Student: The target is Barrier-to-autointegration factor-like protein: ELTPRLRAFLSEPIGEKDVSWVDGVSHQLAINLITKGFNKAYILLGQFLLMHKNEAEFQKWLIYCCGATEYEAQQSSNCLKEWCACFL

The starting binder is this nanobody: QLQLVESGGGLVQAGGSMRLSCAASGSISTDFMGWHRQAPGKQRELVAAILLGSTRYDDSVKGRFTISRDNTKNTVYLQMNSLKVEDTAVYYCARLDLKRARYEYWGQGTQVTVSS

Predicted starting complex, target first:
């Protein structure tokens, strides 16, 4: 079941949304991502696509390279997966 | 409108090297750029891609091909080493529209032919 926030994210093109709009991306994770150049949601989506939509690999990258918690990594991965299912 | 022009293809002996270039008409520094190839009678396949500090390679070319980008020249390169006859194909440069998650533009391609 989609949360209201996830449903809102999925209801329109990704646009120029900041990376913090991706479900599961906390304030601290957003800071870490911005430092690595991922300041927009669409750029983080690009990383997910670069990893061939491999959720496990993407989650490990978020945890070990970006400092995400396991929960944040799972939620963010799910958000991007659901976006791909709706628009791809 | 972004324009992409591939160059650098040609005939090369197996075991040789070749560098392809993809010149863009504008900045590509934050773009998801990829090289694809299509051999006769086969489907187009992703060879290599680059986004920011990350790259991805098809297993068949890993360790032999290197994608890179020169942001001052708005150019993406594909360095191809240890070429095999199986690498013979038309090579295409493309930009992924990250906001729509689809390739919005393809170059016209450059032929690479590897002779034994």
């Amino acid at each position: 079941e989609l949360t209201p926030r996830l449903r809102a994210f999925l209801s329109e093109p990704i646009g120029e949304k900041d990376v913090s709009w991706v479900d599961g991306v906390s304030h601290q994770l957003a800071i870490n991502l911005i430092t690595k150049g991922f300041n927009k949601a669409y750029i983080l989506l690009g990383q997910f696509l670069l990893m061939h939509k491999n959720e496990a690999e993407f989650q490990k990258w978020l945890i070990y390279c970006c400092g995400a918690t396991e929960y944040e990594a799972q939620q963010s991965s799910n958000c991007l997966k659901e976006w791909c299912a709706c628009f791809l | 409108q972004l324009q992409l022009v591939e160059s650098g293809g040609g005939l090369v002996q197996a075991g040789g090297s070749m560098r392809l270039s993809c010149a863009a008409s504008g900045s590509i520094s934050t773009d998801f750029m990829g090289w694809h190839r299509q051999a006769p009678g086969k489907q187009r396949e992703l060879v290599a891609a680059i986004l920011l500090g990350s790259t991805r390679y098809d297993d068949s070319v890993k360790g032999r091909f290197t994608i890179s980008r020169d942001n001052t020249k708005n150019t993406v390169y594909l360095q191809m080493n240890s070429l095999k006859v199986e690498d013979t194909a038309v090579y295409y440069c493309a930009r992924l529209d990250l906001k729509r998650a689809r390739y919005e533009y393809w170059g016209q391609g450059t032929q690479v032919t590897v002779s034994s």

Tutor: All structures and binding effects here are computed predictions rather than measurements.

Student: The first trial is L52Y in the binder's CDR2, numbering sequentially along each chain. Would binding get stronger?

Tutor: No, it is predicted to weaken. L52 rests against G37 and F38 in a target loop, whereas the tyrosine variant cannot be placed reliably. Its larger ring may fit that loop poorly. Leucine stays.

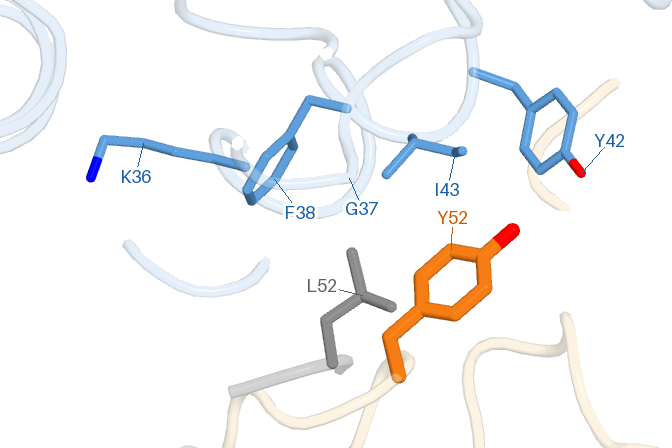
L52Y near target G37 and F38, with the old side chain gray, the new one orange and target residues blue. Dashes in these pictures mark polar contacts in a single prediction; the text follows the consensus of the predictions, so the two can differ.

Student: What happens when the binder carries S54H, also in CDR2?

Tutor: Predicted binding deteriorates. S54 makes a hydrogen bond to Q47 on a target helix. Histidine can form hydrogen bonds too, but its ring may be too bulky or rigid here. The variant's pose is uncertain, so that remains an inference.

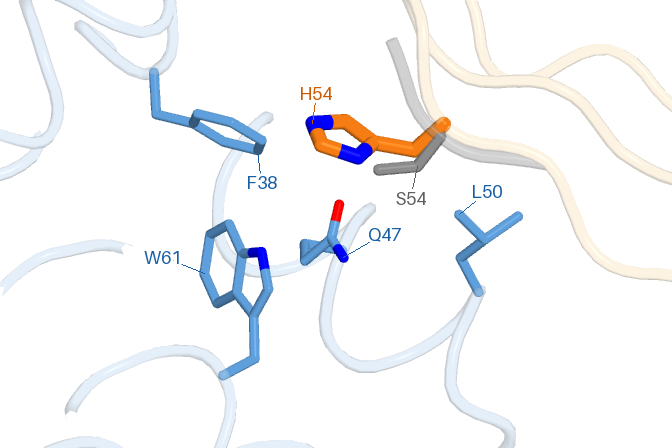
S54H laid onto the earlier pose, near target F38, Q47, L50 and W61.

Student: Does K99L in CDR3 weaken or strengthen the binder's grip?

Tutor: It weakens the predicted grip. K99 lies along target I14, G15, E16 and Y42 and forms a salt bridge with E16. No dependable pose emerges with leucine, which has no positive charge to pair with that glutamate. The starting design stands.

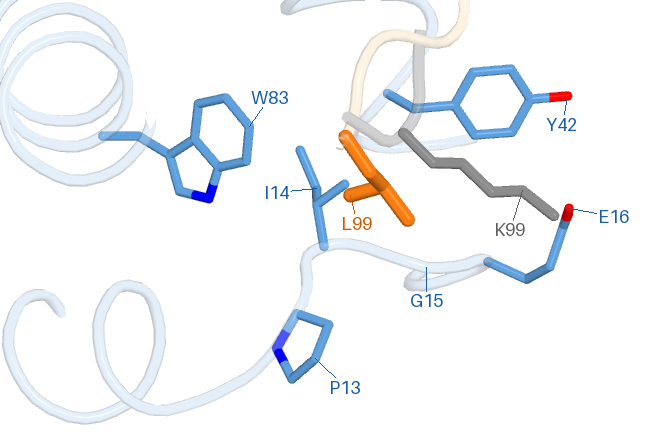
K99L beside target I14, G15, E16 and Y42.

Student: If the binder carried S54N, would it bind more strongly?

Tutor: Yes, it is predicted to. Asparagine keeps the hydrogen bond that serine makes to target Q47 and also nestles against that residue. Its somewhat longer side chain seems to close a gap while still offering a polar partner. This variant becomes the best design so far.

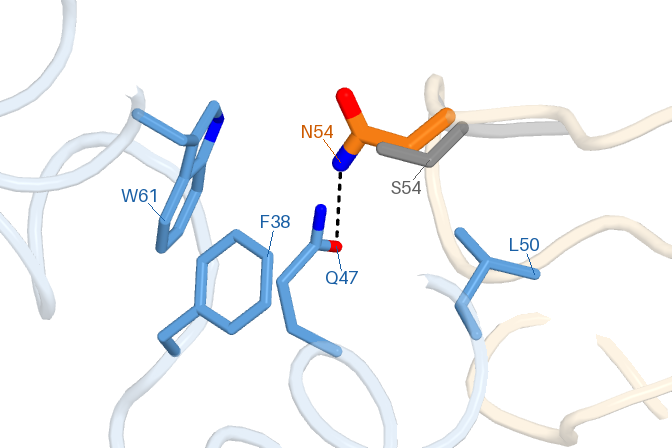
S54N with target F38, Q47, L50 and W61.

Student: With N54 in place, what does L52G do to binding?

Tutor: Predicted binding deteriorates sharply, and the binder has no clear placement. Glycine removes the side chain that meets target G37 and F38. Losing that nonpolar contact is a plausible cause, and glycine may also make CDR2 floppier. L52 is kept.

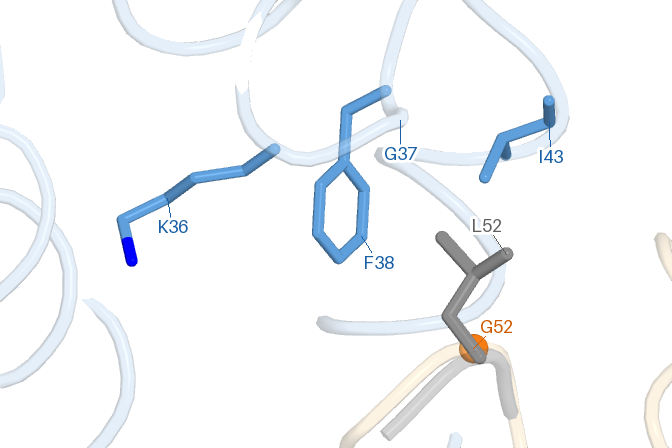
L52G overlaid on the earlier pose, near target K36, G37, F38 and I43.

Student: Does A49F, in CDR2, loosen or tighten the grip?

Tutor: It loosens the modelled grip greatly. The binder's A49 only grazes target L50, and the phenylalanine variant gives no trustworthy pose. A light contact need not mean spare room: the ring may crowd the target or the binder's own neighboring side chains.

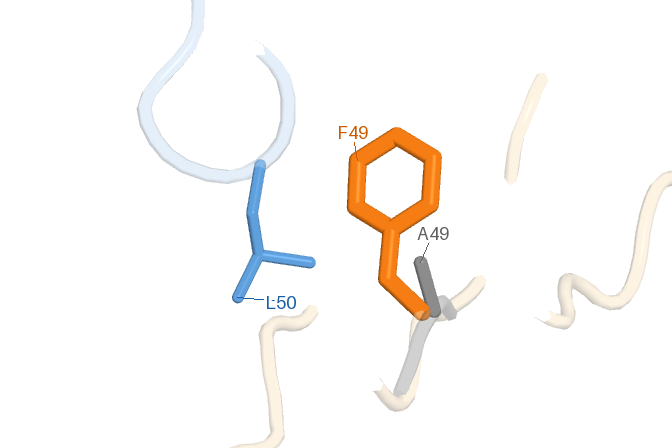
A49F laid onto the earlier pose, beside target L50.

Student: Would the mutation K99N make the binder hold more strongly?

Tutor: No, its hold is predicted to be much weaker. Lysine runs past target I14, G15 and Y42 and pairs with E16. Asparagine is polar but short and neutral, so it probably supplies neither the reach nor the charge. Where this variant would sit is unclear, and K99 stays.

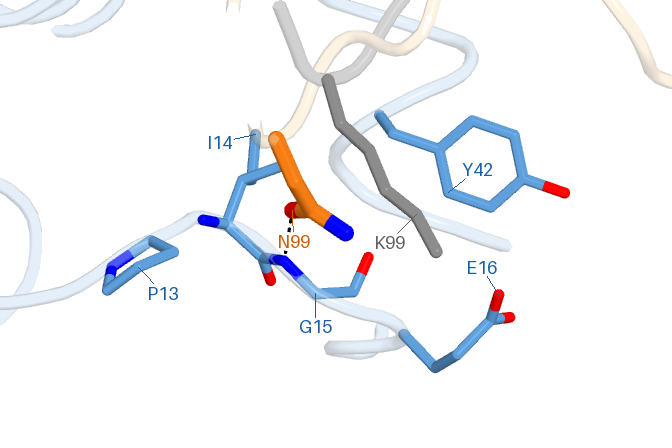
K99N near target I14, G15, E16 and Y42.

Student: What happens with L51F in the binder's CDR2?

Tutor: Predicted binding stays about level. Leucine contacts target G46 and Q47, while phenylalanine contacts Y42, I43, G46 and L50.

The surroundings shift too. The binder's L52 trades target G37 and F38 for I43, and its F32 loses target G46. Meanwhile its L96 gains target L88, and its L98 gains target L45. Gains and losses appear to cancel, and the best design so far keeps L51.

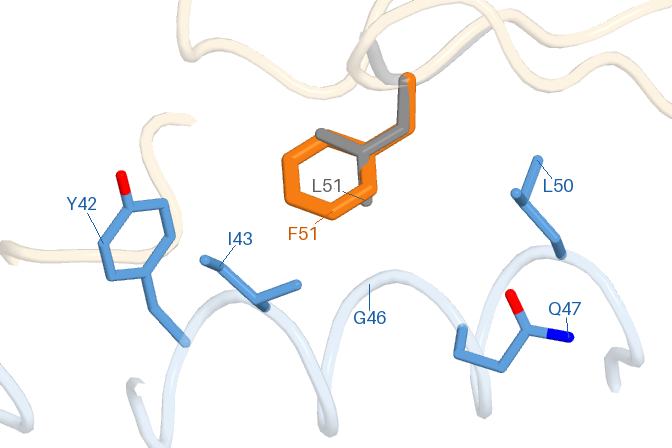
L51F with the old binder laid onto the new pose, near target Y42, I43, G46, Q47 and L50.

Student: Does A49W weaken or strengthen the binder's hold?

Tutor: It weakens the computed hold. Alanine's faint contact with target L50 gives way to an uncertain binding arrangement. As with phenylalanine, a large aromatic side chain may need more space than this position offers.

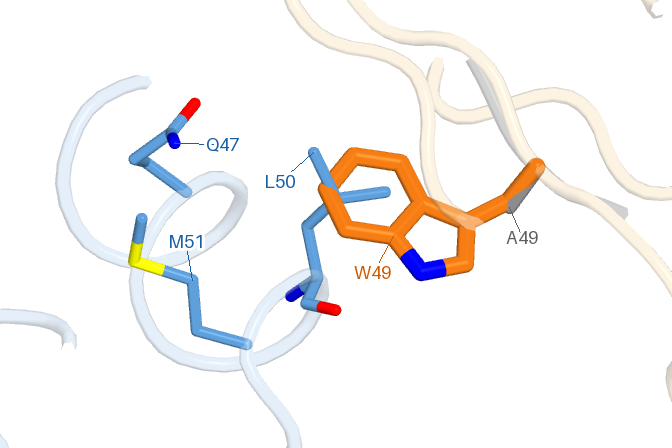
A49W superimposed on the earlier pose, beside target L50.

Student: If the binder carried A101V in CDR3, would binding get stronger?

Tutor: Yes, it is predicted to get much stronger. Alanine touches target L88, and valine keeps that contact while also reaching L49 on a target helix. Its two extra methyl groups plausibly fill a hydrophobic space between these leucines. The best design so far now carries S54N and A101V.

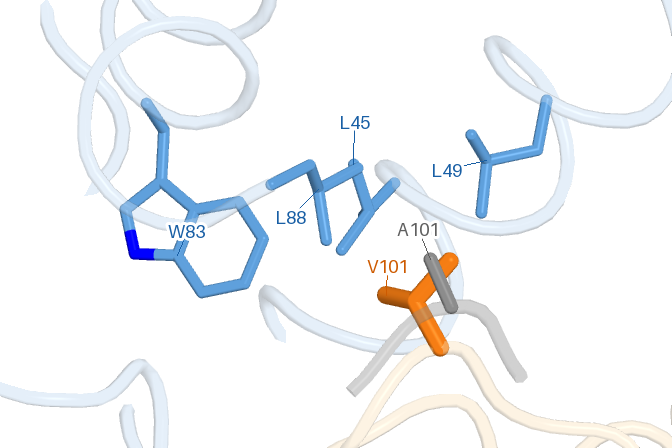
A101V among target L45, L49, W83 and L88.

Student: What happens when that design takes on N54I?

Tutor: Modelled binding deteriorates severely, with no reliable pose. Isoleucine is close to asparagine in size, but its branched hydrocarbon side chain cannot make the hydrogen bond to target Q47. That suggests the position needs polarity as well as fit. N54 stays.

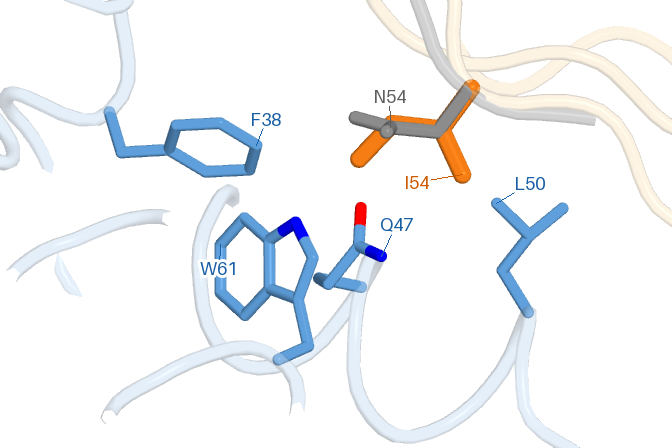
N54I laid onto the earlier pose, near target F38, Q47, L50 and W61.

Student: Does L51I weaken or strengthen the binder's grip?

Tutor: It weakens the predicted grip greatly. Leucine meets target G46 and Q47, whereas isoleucine meets I43, G46 and L50. The binder's L52 also gains target I43, but its R56 loses a hydrogen bond to target H52.

Branching next to the backbone, which leucine and phenylalanine both lack, may nudge CDR2 out of position. The contacts alone do not fully explain so large a drop.

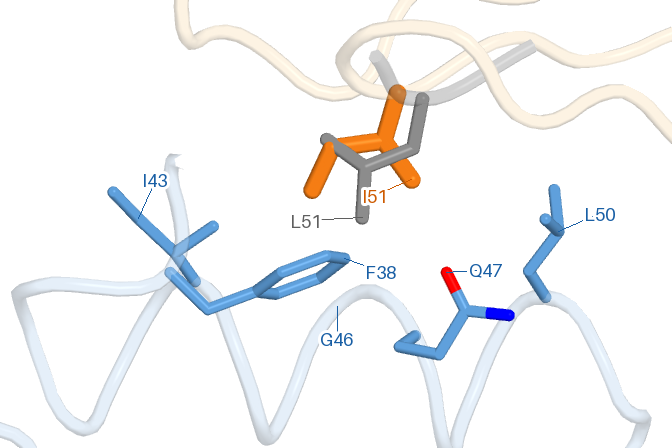
L51I with target I43, G46, Q47 and L50.

Student: Would K99L strengthen binding now that the binder has N54 and V101?

Tutor: No, it is again predicted to weaken it. Leucine retains lysine's contacts with target G15 and Y42, but loses I14 and E16, including the salt bridge. A hydrocarbon side chain apparently does only part of lysine's job.

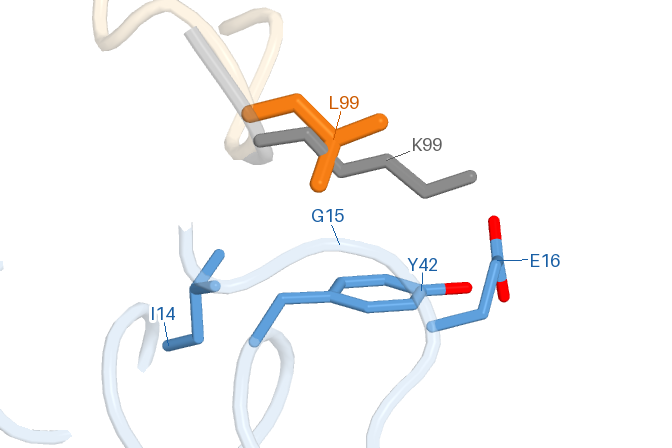
K99L alongside target I14, G15, E16 and Y42.

Student: What happens to binding when the binder carries V101F?

Tutor: It is predicted to deteriorate steeply. Phenylalanine keeps valine's contacts with target L49 and L88 and adds L45 and W83, yet the binder's K99 loses target I14. The ring may be too large to settle in without displacing CDR3, so touching more residues need not mean fitting better. V101 stays.

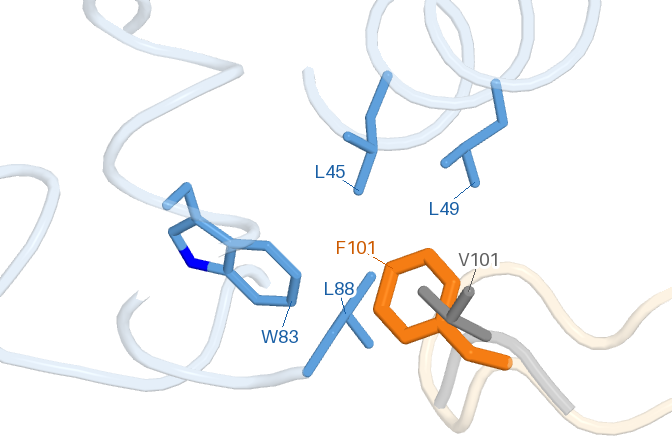
V101F among target L45, L49, W83 and L88.

Student: Does T55R in CDR2 loosen or tighten the grip?

Tutor: Neither, the predicted grip is essentially unchanged. Threonine and arginine both just brush target L50, so the added length and charge seem to find no useful partner. The best design so far retains T55.

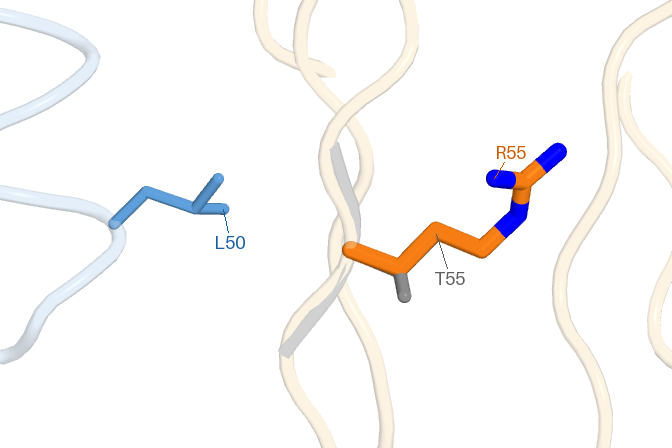
T55R beside target L50.

Student: If the binder carried L96W in CDR3, would it bind more tightly?

Tutor: No, it is expected to bind far more weakly. Tryptophan, like leucine, only skims target L49. Elsewhere the binder's T30 gains target I43, but its F32 loses target G46 and its V101 loses target L49. The bulky ring may disturb its neighbors' packing while contributing little itself.

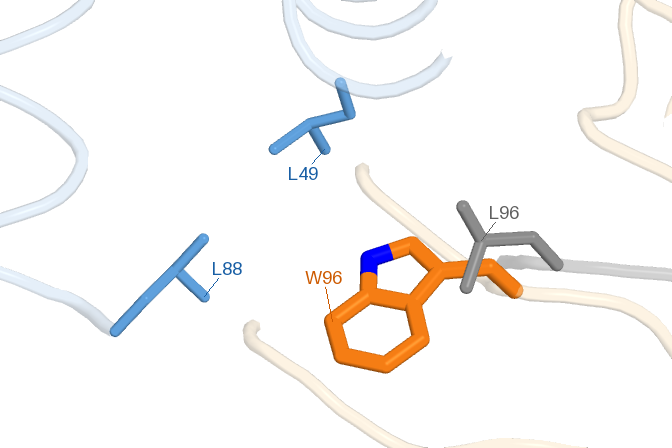
L96W near target L49 and L88.

Student: What does the CDR3 mutation E104D do to binding?

Tutor: Predicted binding improves. Aspartate keeps the negative charge on a side chain one carbon shorter. Neither residue has a consistent contact with the target, so the contacts do not explain the gain, though an effect on loop shape is possible. D104 joins the best design so far.

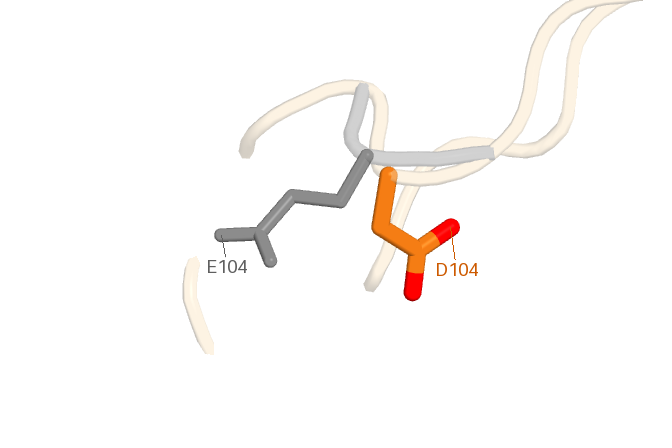
E104D, with no target residue close enough to be drawn.

Student: Does N54L weaken or strengthen that design's grip?

Tutor: It weakens the computed grip drastically, leaving the binder's placement in doubt. Asparagine both leans against target Q47 and hydrogen bonds to it. Leucine has a similar shape without the amide, which again points to the polar group as important. N54 is kept.

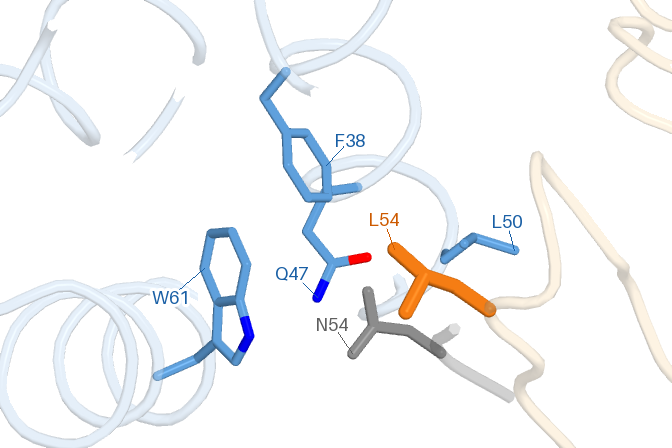
N54L near target F38, Q47, L50 and W61.

Student: Which design ranks best overall?

Tutor: The one with S54N, A101V and E104D, which has a confidently modelled interface and is predicted to bind far better than the start: QLQLVESGGGLVQAGGSMRLSCAASGSISTDFMGWHRQAPGKQRELVAAILLGNTRYDDSVKGRFTISRDNTKNTVYLQMNSLKVEDTAVYYCARLDLKRVRYDYWGQGTQVTVSS

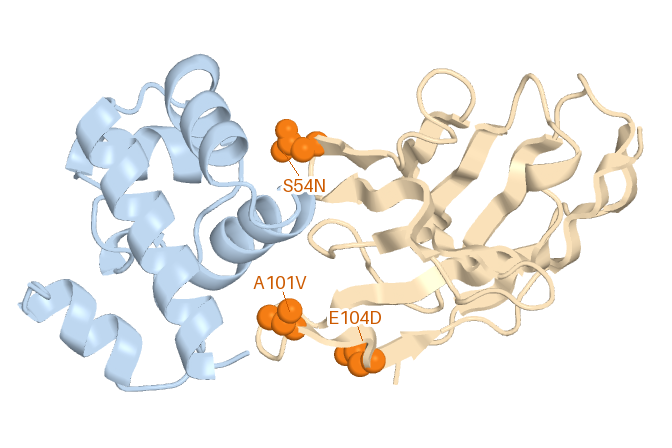
The whole final complex, with the target pale blue, the binder pale orange and the side chains from S54N, A101V and E104D as orange spheres.

Student: What does this target want from a binder?

Tutor: The predictions favor well-fitted nonpolar side chains over the target's helical surface and adjoining loops. In CDR1, F32 covers target L49 and L50. In CDR2, L51 meets target G46, and L52 meets target G37 and F38. In CDR3, L98 lies against target Y42 and G46, and V101 against target L49, W83 and L88. Size matters: valine outranks alanine and phenylalanine at binder position 101, and leucine outranks glycine and tyrosine at 52.

They also favor specific polar partners: a compact amide at binder position 54 for target Q47, and a long, positive side chain at 99 for target E16. The binder's R56 lies against target L50 and H52 and forms a salt bridge with E57, though no trial varies it. Aspartate is favored at binder position 104 for unclear reasons.

On the binder, the predictions tolerate phenylalanine at 51 and arginine at 55 without rewarding them. They disfavor large aromatics at 49, 96 and 101, isoleucine at 51, histidine or nonpolar side chains at 54, and loss of the charge at 99.